# A nanobody against an addiction module antidote-like protein

The starting design is a 126-residue nanobody, modelled with its three binding loops (CDRs) against a largely helical face of an addiction module antidote-like protein from Enterobacteriaceae. All structures and binding outcomes here are computed, not measured.

Target sequence: MIGRMKNPPHPGGLIAETLEESGMSIRELAKRLDVAPSTLARLVNEQSAISAEMAIRLAAVIGGAPHLWLGMQMDYDIARAEKVVDISHLAPIDQQDTTESPAHH

Starting nanobody: EVQLVESGGGLVQPGGSLRLSCAASGRTFSIKVMAWYRQAPGKGRELVAGIISFGYTRYADSVKGRFTISRDNAKNTLYLQMNSLRPEDTAVYYCAATNILIGLSQFSNPSVYDYWGQGTLVTVSS

Co-folded model of the target and the binder:
Amino acid sequence: MIGRMKNPPHPGGLIAETLEESGMSIRELAKRLDVAPSTLARLVNEQSAISAEMAIRLAAVIGGAPHLWLGMQMDYDIARAEKVVDISHLAPIDQQDTTESPAHH
Amino acid sequence: EVQLVESGGGLVQPGGSLRLSCAASGRTFSIKVMAWYRQAPGKGRELVAGIISFGYTRYADSVKGRFTISRDNAKNTLYLQMNSLRPEDTAVYYCAATNILIGLSQFSNPSVYDYWGQGTLVTVSS
Repeated sequence: MIGRMKNPPHPGGLIAETLEESGMSIRELAKRLDVAPSTLARLVNEQSAISAEMAIRLAAVIGGAPHLWLGMQMDYDIARAEKVVDISHLAPIDQQDTTESPAHH
Repeated sequence: EVQLVESGGGLVQPGGSLRLSCAASGRTFSIKVMAWYRQAPGKGRELVAGIISFGYTRYADSVKGRFTISRDNAKNTLYLQMNSLRPEDTAVYYCAATNILIGLSQFSNPSVYDYWGQGTLVTVSS
């Protein structure tokens, strides 16, 4: 996966753009999505992640496909994690020195 | 109705840079996805880069790290900044747009784009 967009936007930005373009309030869009207004507000404020259930609702109401919404969320999450996760000391399994292998499969 | 007009193509040496522009006019408020495509002589049309209206971008593997897609919503203009150009980047470059959100795999499907420009020629040659 190339997800080399350095700072992918949180998909809440697309929801915010939708609200601005439509003139809808958070409460109006939340009603159409059949979710609590606070649930939608957290997404718009980039304080929560899009779940699979929300991705399905967003695709049905705003458009795209559930995988569009989840994919954008995944890119955002990976970019944030890459800023704090250090993998310089990790190696692929076939490079690791182990004296035992898992006995069960 | 949306009209797209590309500009900025030309002759450039390998390793050089070029910036393409695509001016959008008409009902531009409704545009959700824009893309740059290219078609080399004797080849099919292929995705170069795409952008969703709020700024989410995707790139073909062959151009990642060298090309940058961007959009100026105030000017209704799509850009492609092309750096470190190679002879294989020689092609006619097309701007494309659609009014619907599309899945990630659909960025590379030319049939999802409703509007196309006439193209601008980029030649990379020593």

Numbering is sequential along each chain, with no antibody scheme. In CDR1, binder K32 forms a salt bridge with target E21. In CDR2, S53 hydrogen-bonds to target E17, while F54 and Y56 lie around target P9 and M72. In CDR3, L101 rests against target L14 and G63, and L104 against target L68.

Each step modifies the reference, meaning the best design so far, and its substitutions carry forward only if the variant becomes the new reference.

## The CDR2 and CDR3 contact surface

What happens to binding if we go with S53N in CDR2?

Predicted binding gets weaker. Binder S53 offers a hydroxyl to target E17, and the longer asparagine may not fit that spacing, though the variant cannot be placed reliably enough to tell.

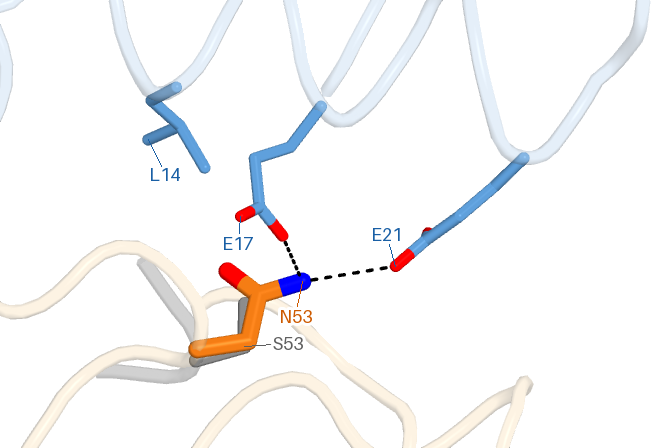
S53N near target L14, E17 and E21, with the old side chain gray, the new one orange and target residues blue. Only one of the repeated predictions is pictured each time, with dashes for its possible hydrogen bonds; the discussion ignores those that don't recur across predictions.

Where does L101T, in CDR3, land relative to the reference?

Far below it in predicted binding, with no dependable pose. Threonine is shorter and more polar than leucine, so it probably cannot replace the nonpolar contact with target L14 and G63.

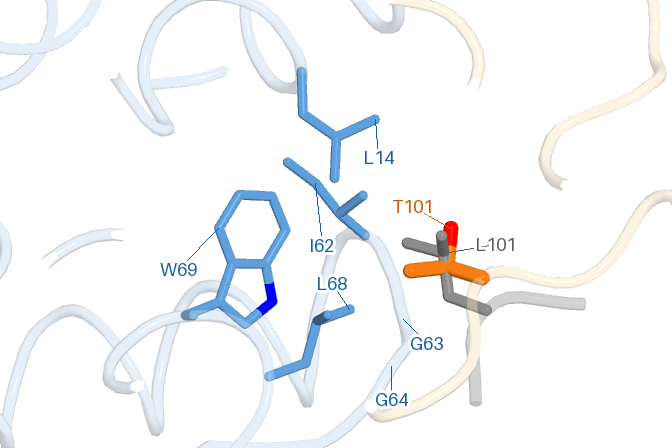
L101T near target L14, G63 and L68.

Would you expect F54G, N99P and I102L to help this binder engage the target?

No, they should greatly hinder engagement, and the pose becomes uncertain. Binder F54 covers target P9, P11, G13, L14 and M72, whereas in CDR3 N99 has no lasting contact and I102 only grazes target G64 and L68. Losing the ring is a plausible cause, but proline could also distort CDR3.

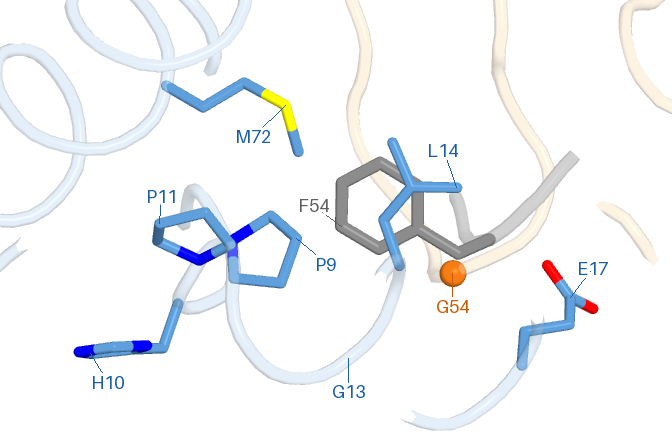
F54G near target P9, L14 and M72.

What does Y56S do to the interaction with the target?

It is predicted to loosen it greatly, leaving no clear pose. Binder Y56 lies against target P9, M72 and D75 and hydrogen-bonds to D75. Serine keeps a hydroxyl but presumably lacks the reach and surface for either job.

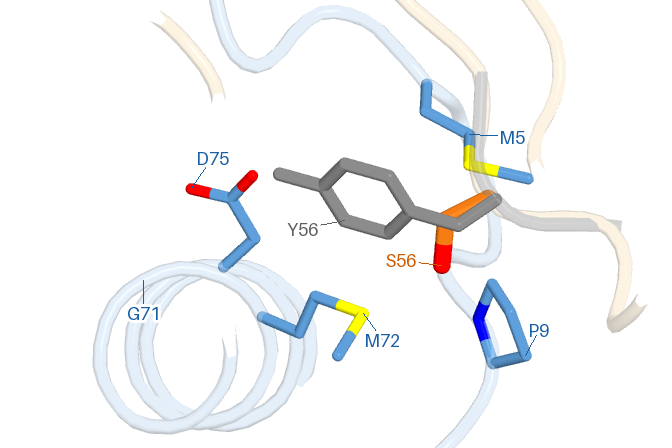
Y56S, laid onto the earlier pose, near target P9, M72 and D75.

Is the interaction likely to be reinforced by F29S, I52L and I102W, one in each CDR?

No, it is likely undermined. All three positions only brush the target before and after, and position 52 loses its light touch on target L14. Binder K32 gains a salt bridge to target E17, and binder L101 gains contacts with target G64 and L68, so the contacts do not readily explain the decline.

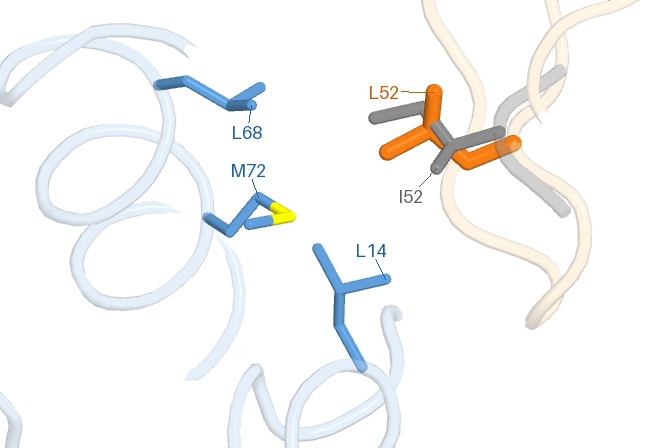
I52L near target L14, L68 and M72.

What happens to binding with G55K?

It is predicted to weaken, and the placement is unresolved. Binder G55 sits between two CDR2 aromatics, just grazing target P9. Glycine allows backbone angles that other residues resist, which this turn may need.

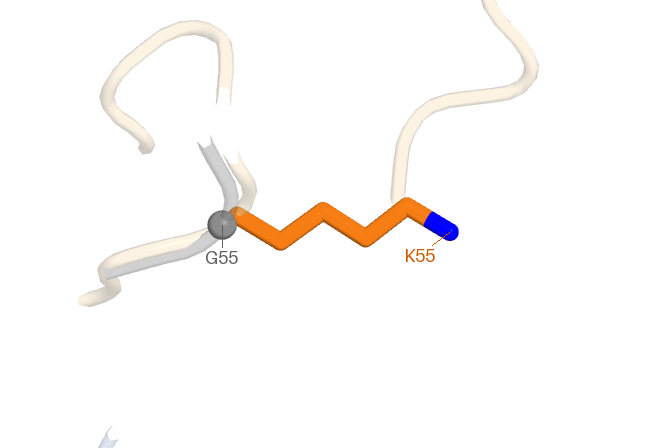
G55K, with no target residue close enough to draw.

Where does the Y56F variant land relative to the reference?

Far below it, by prediction, and without a trustworthy pose. The ring remains and only the hydroxyl goes, which suggests that the hydrogen bond to target D75 matters in its own right.

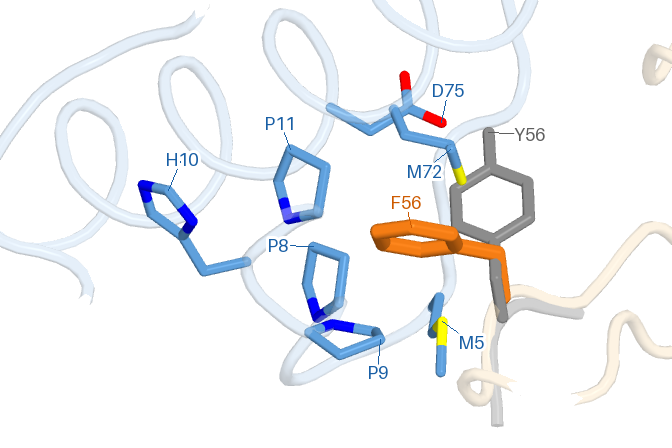
Y56F, laid onto the earlier pose, near target P9, M72 and D75.

## The flanks of CDR3 and the CDR2 loop

Would you expect T98V to help the binder engage?

Yes, it should help, and this variant becomes the reference. Neither residue makes steady target contact from the base of CDR3, but the backbone of binder F54 gains a hydrogen bond to target E17. Trading a hydroxyl for a methyl may help seat the loops indirectly.

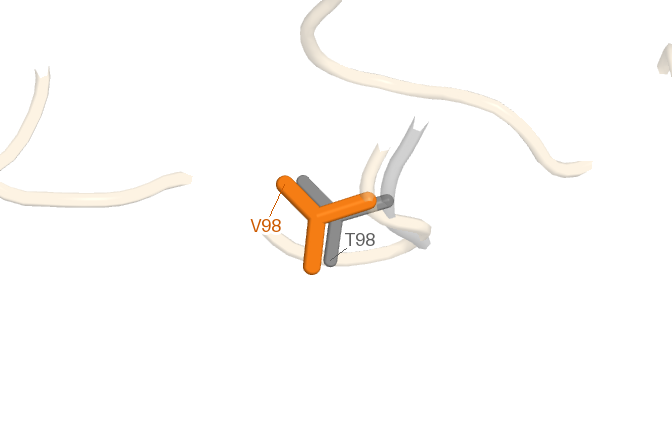
T98V, with no target residue close enough to draw.

What do F54Y and G103W do to the interaction?

They loosen it greatly in the prediction, and no reliable pose emerges. Tyrosine brings a hydroxyl to the largely nonpolar patch around target P9, P11 and L14, while tryptophan adds bulk where binder G103 skims target A65 and L68. Either could crowd the interface.

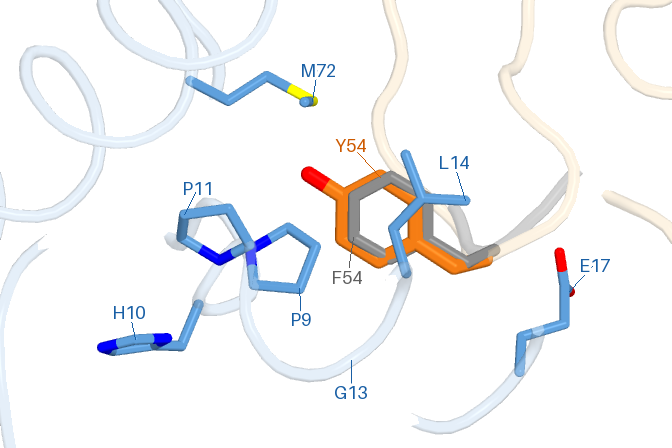
F54Y near target P9, P11 and L14.

Is the interaction likely to be reinforced by N99S and Q106G?

Yes, it is likely reinforced, and both join the reference. Neither CDR3 position holds the target before or after. Binder K32 gains a salt bridge with target E17 while binder L104 leaves target G71, so the benefit may come through loop shape.

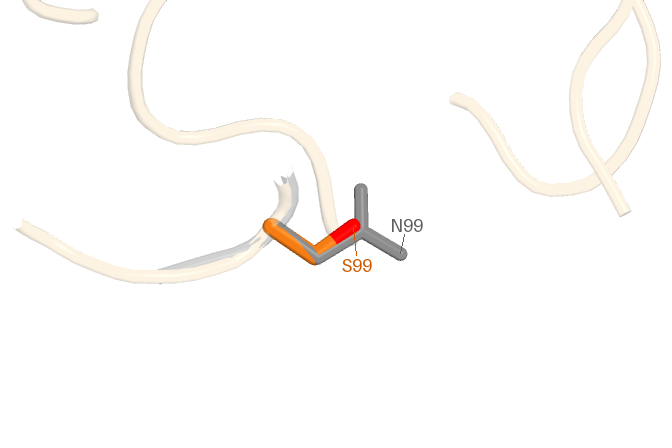
N99S, with no target residue close enough to draw.

What happens to binding if we go with I52V and T57S in CDR2?

Modelled binding gets weaker. The smaller V52 leans on target L14 instead of L68, and S57 picks up a faint touch on target M5. The salt bridge from binder K32 to target E17 disappears, which may contribute.

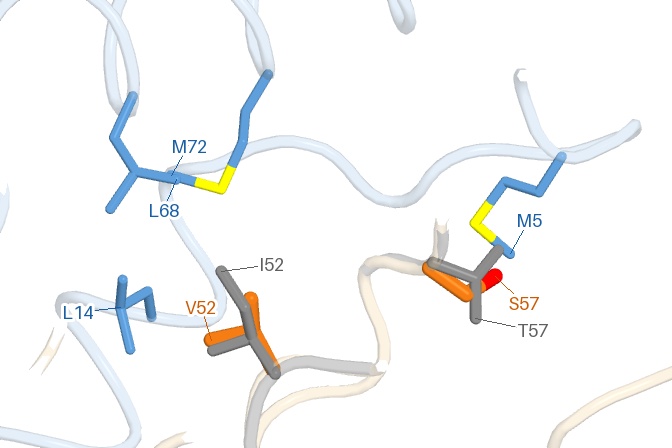
I52V and T57S near target M5, L14 and L68.

Where does a variant with Y56M, T57V and L104M land?

Far below the reference in predicted binding, with its pose in doubt. Methionine cannot reproduce the hydrogen bond from binder Y56 to target D75, which fits the earlier losses there. Binder T57 has no steady contact, but replacing L104, which lies against target H67 and L68, may add to the cost.

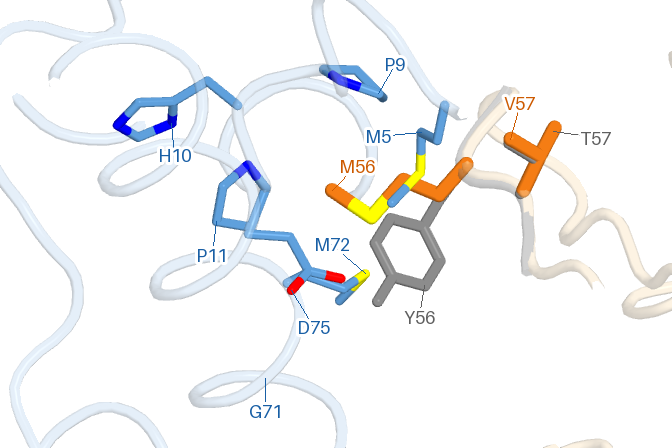
Y56M and T57V, laid onto the earlier pose, near target P9, M72 and D75.

## The CDR3 tip and its CDR2 neighbours

Would you expect I100S, I102W and S105D to help engagement?

Yes, they should help, and all three enter the reference. The pose shifts, and where I102 only grazes target G64 and L68, the broad W102 ring spreads over target A60, V61, I62 and G63. Binder D105 newly meets target A65, while position 100 stays free.

Binder L101 and L104 also gain backbone-to-backbone hydrogen bonds with target G64 and A65, respectively. I102W appears in an earlier losing combination too, so its value may depend on its neighbours.

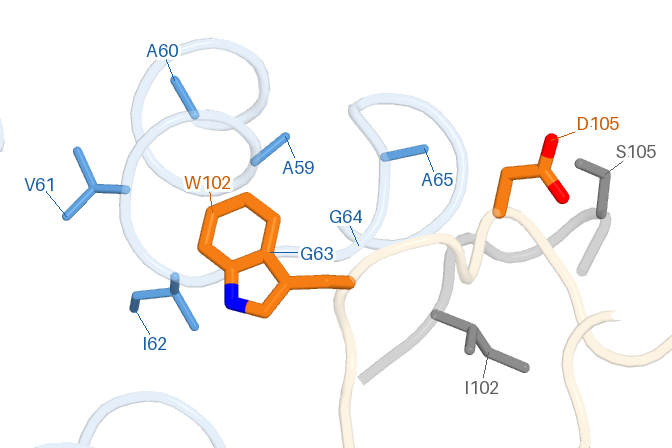
I102W and S105D near target A60 through A65, with the old binder laid onto the new pose.

What do R58N, Y59D and L101V do to the interaction?

They are expected to loosen it. Position 58 loses a light touch on target D75, and position 59 gives up resting on target R4 to skim G3. V101 keeps the backbone bond to target G64 but exchanges target L14 for I62, while binder W102 trades contact with target A60 for a hydrogen bond to the I62 backbone. Like threonine, valine may be too short at 101, though its effect is not isolated.

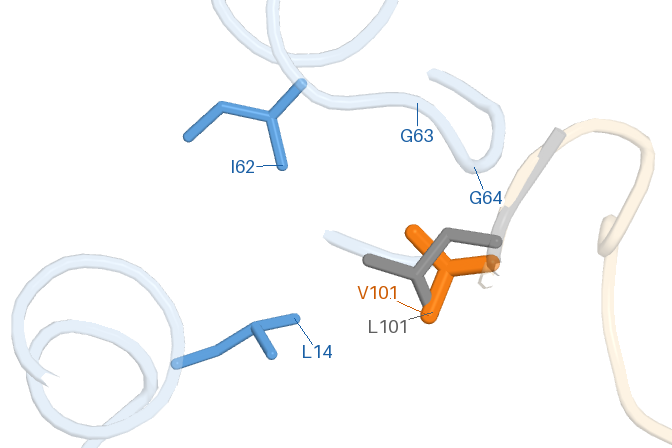
L101V near target L14, I62, G63 and G64.

Are F54N, W102I and D105S likely to reinforce the interaction?

No, they likely undermine it. N54 retains only target P9 and L14 from the phenylalanine's patch, and I102 and S105 merely brush the stretch from target V61 to A65. New contacts from binder I52 to target L14 and L68 apparently do not make up for the smaller side chains.

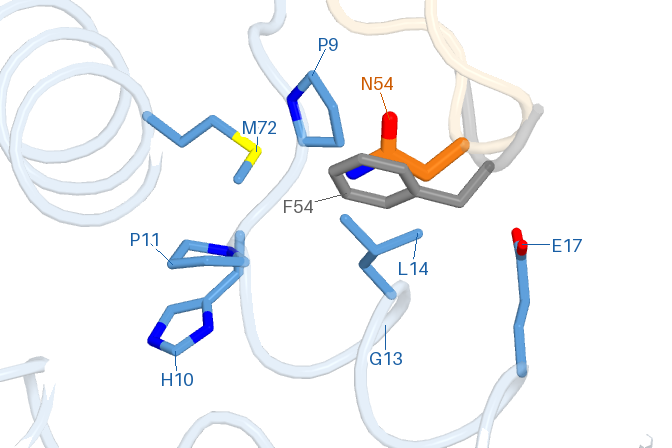
F54N near target P9, L14 and M72.

What happens to binding with G55W and L104M?

Predicted binding gets much weaker. W55 settles against target P9, the pose shifts, and binder F54 loses target P9, P11 and G13, as though displaced by the new ring. M104 keeps its backbone bond to target A65 but loses target L68, while binder I52 gains target L14 and L68. Either substitution could be responsible.

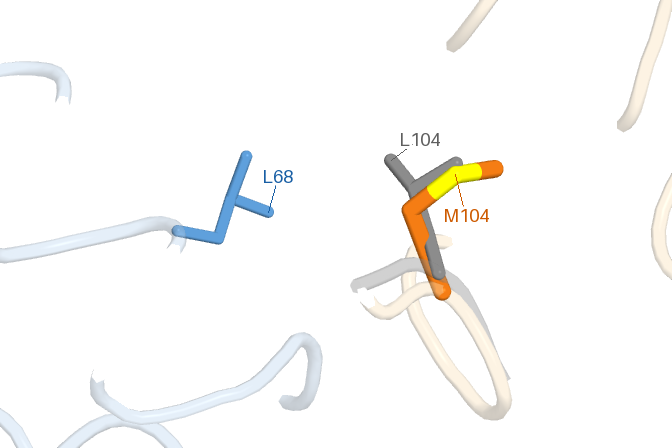
L104M near target L68.

Where does a variant with S100I, W102I and G106Q land?

Below the reference, by prediction. Positions 100 and 106 stay off the target, but I102 gives up the tryptophan's spread over target A60 to G63. The pose shifts, losing the backbone bonds to target G64 and A65 and the salt bridge to target E17. Regained contacts from binder F54 to target E17 and binder L104 to target G71 seem not to compensate.

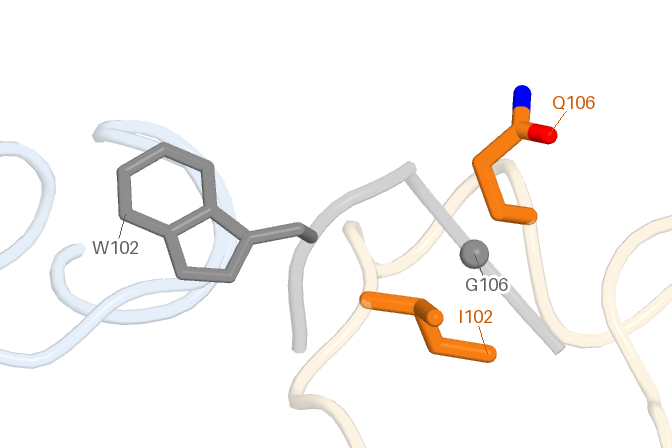
W102I and G106Q, with the old binder laid onto the new pose and no target residue close enough to draw.

Would you expect I52Y, Y56I and R58A to help the binder engage?

No, they should hinder it severely, and no credible pose remains. Isoleucine removes both the ring and the hydroxyl that binder Y56 presents to target D75. Binder I52 and R58 touch the target only lightly, though a bulky Y52 might also crowd target L14, L68 and M72.

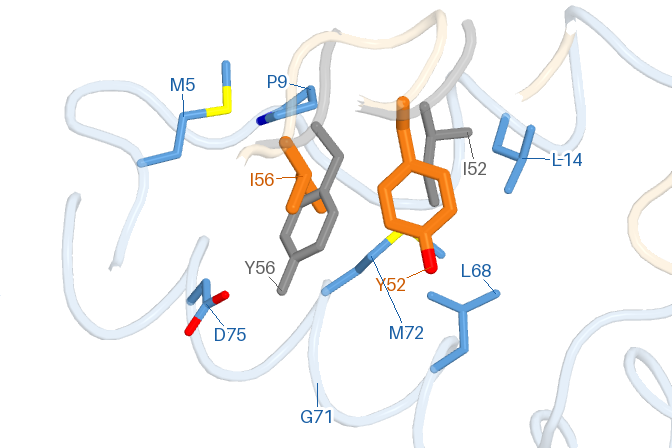
Y56I and I52Y near target L14, L68, M72 and D75.

What does S100N do to the interaction?

Nothing notable; the predicted interaction holds and the reference keeps S100. Neither small polar side chain has a steady target contact, which probably explains the tolerance.

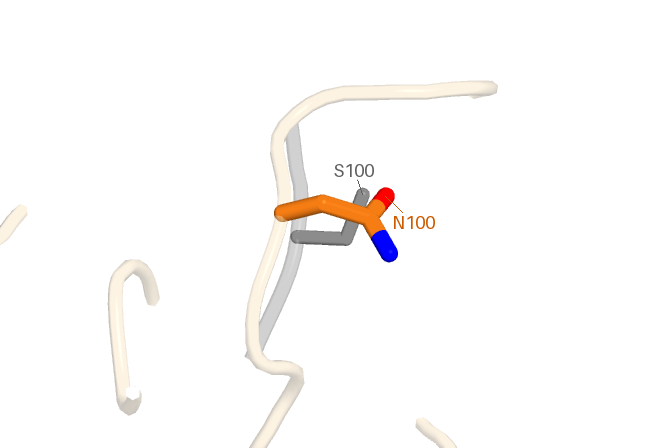
S100N, with no target residue close enough to draw.

## The whole interface

The best design carries T98V, N99S, I100S, I102W, S105D and Q106G, all in CDR3. Its predicted binding is far better than the start's, and its interface is modelled with confidence.

Final nanobody: EVQLVESGGGLVQPGGSLRLSCAASGRTFSIKVMAWYRQAPGKGRELVAGIISFGYTRYADSVKGRFTISRDNAKNTLYLQMNSLRPEDTAVYYCAAVSSLWGLDGFSNPSVYDYWGQGTLVTVSS

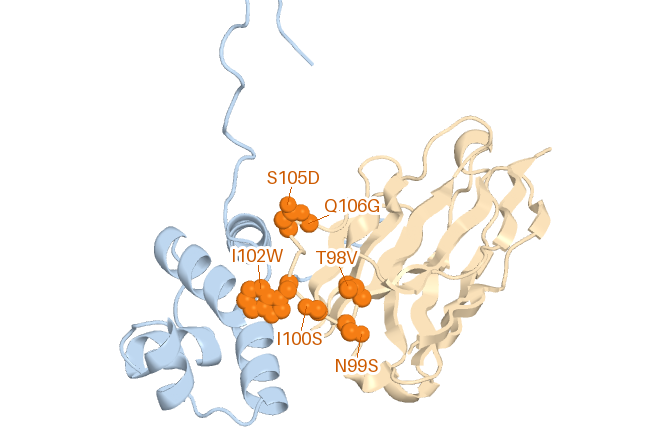
The final complex, with the target pale blue, the binder pale orange and side chains that differ from the start as orange spheres.

What does this target want from a binder?

In CDR2, the predictions favor phenylalanine at 54 over target P9, P11, L14 and M72, glycine at 55, and tyrosine at 56, whose hydroxyl reaches target D75. A small S53 and a positive K32 suit the acidic patch of target E17 and E21.

In CDR3, they favor leucines at 101 and 104 against target L14 and L68, with backbone bonds to target G64 and A65. W102 over target A60 to G63, D105 and small residues at 99, 100 and 106 are supported only in combination, whereas V98 is favored on its own.

The predictions argue against replacing Y56, even with phenylalanine, adding bulk at 53 or 55, or shortening L101. Every variant replacing F54, I52 or L104 also fares worse, although always alongside other substitutions.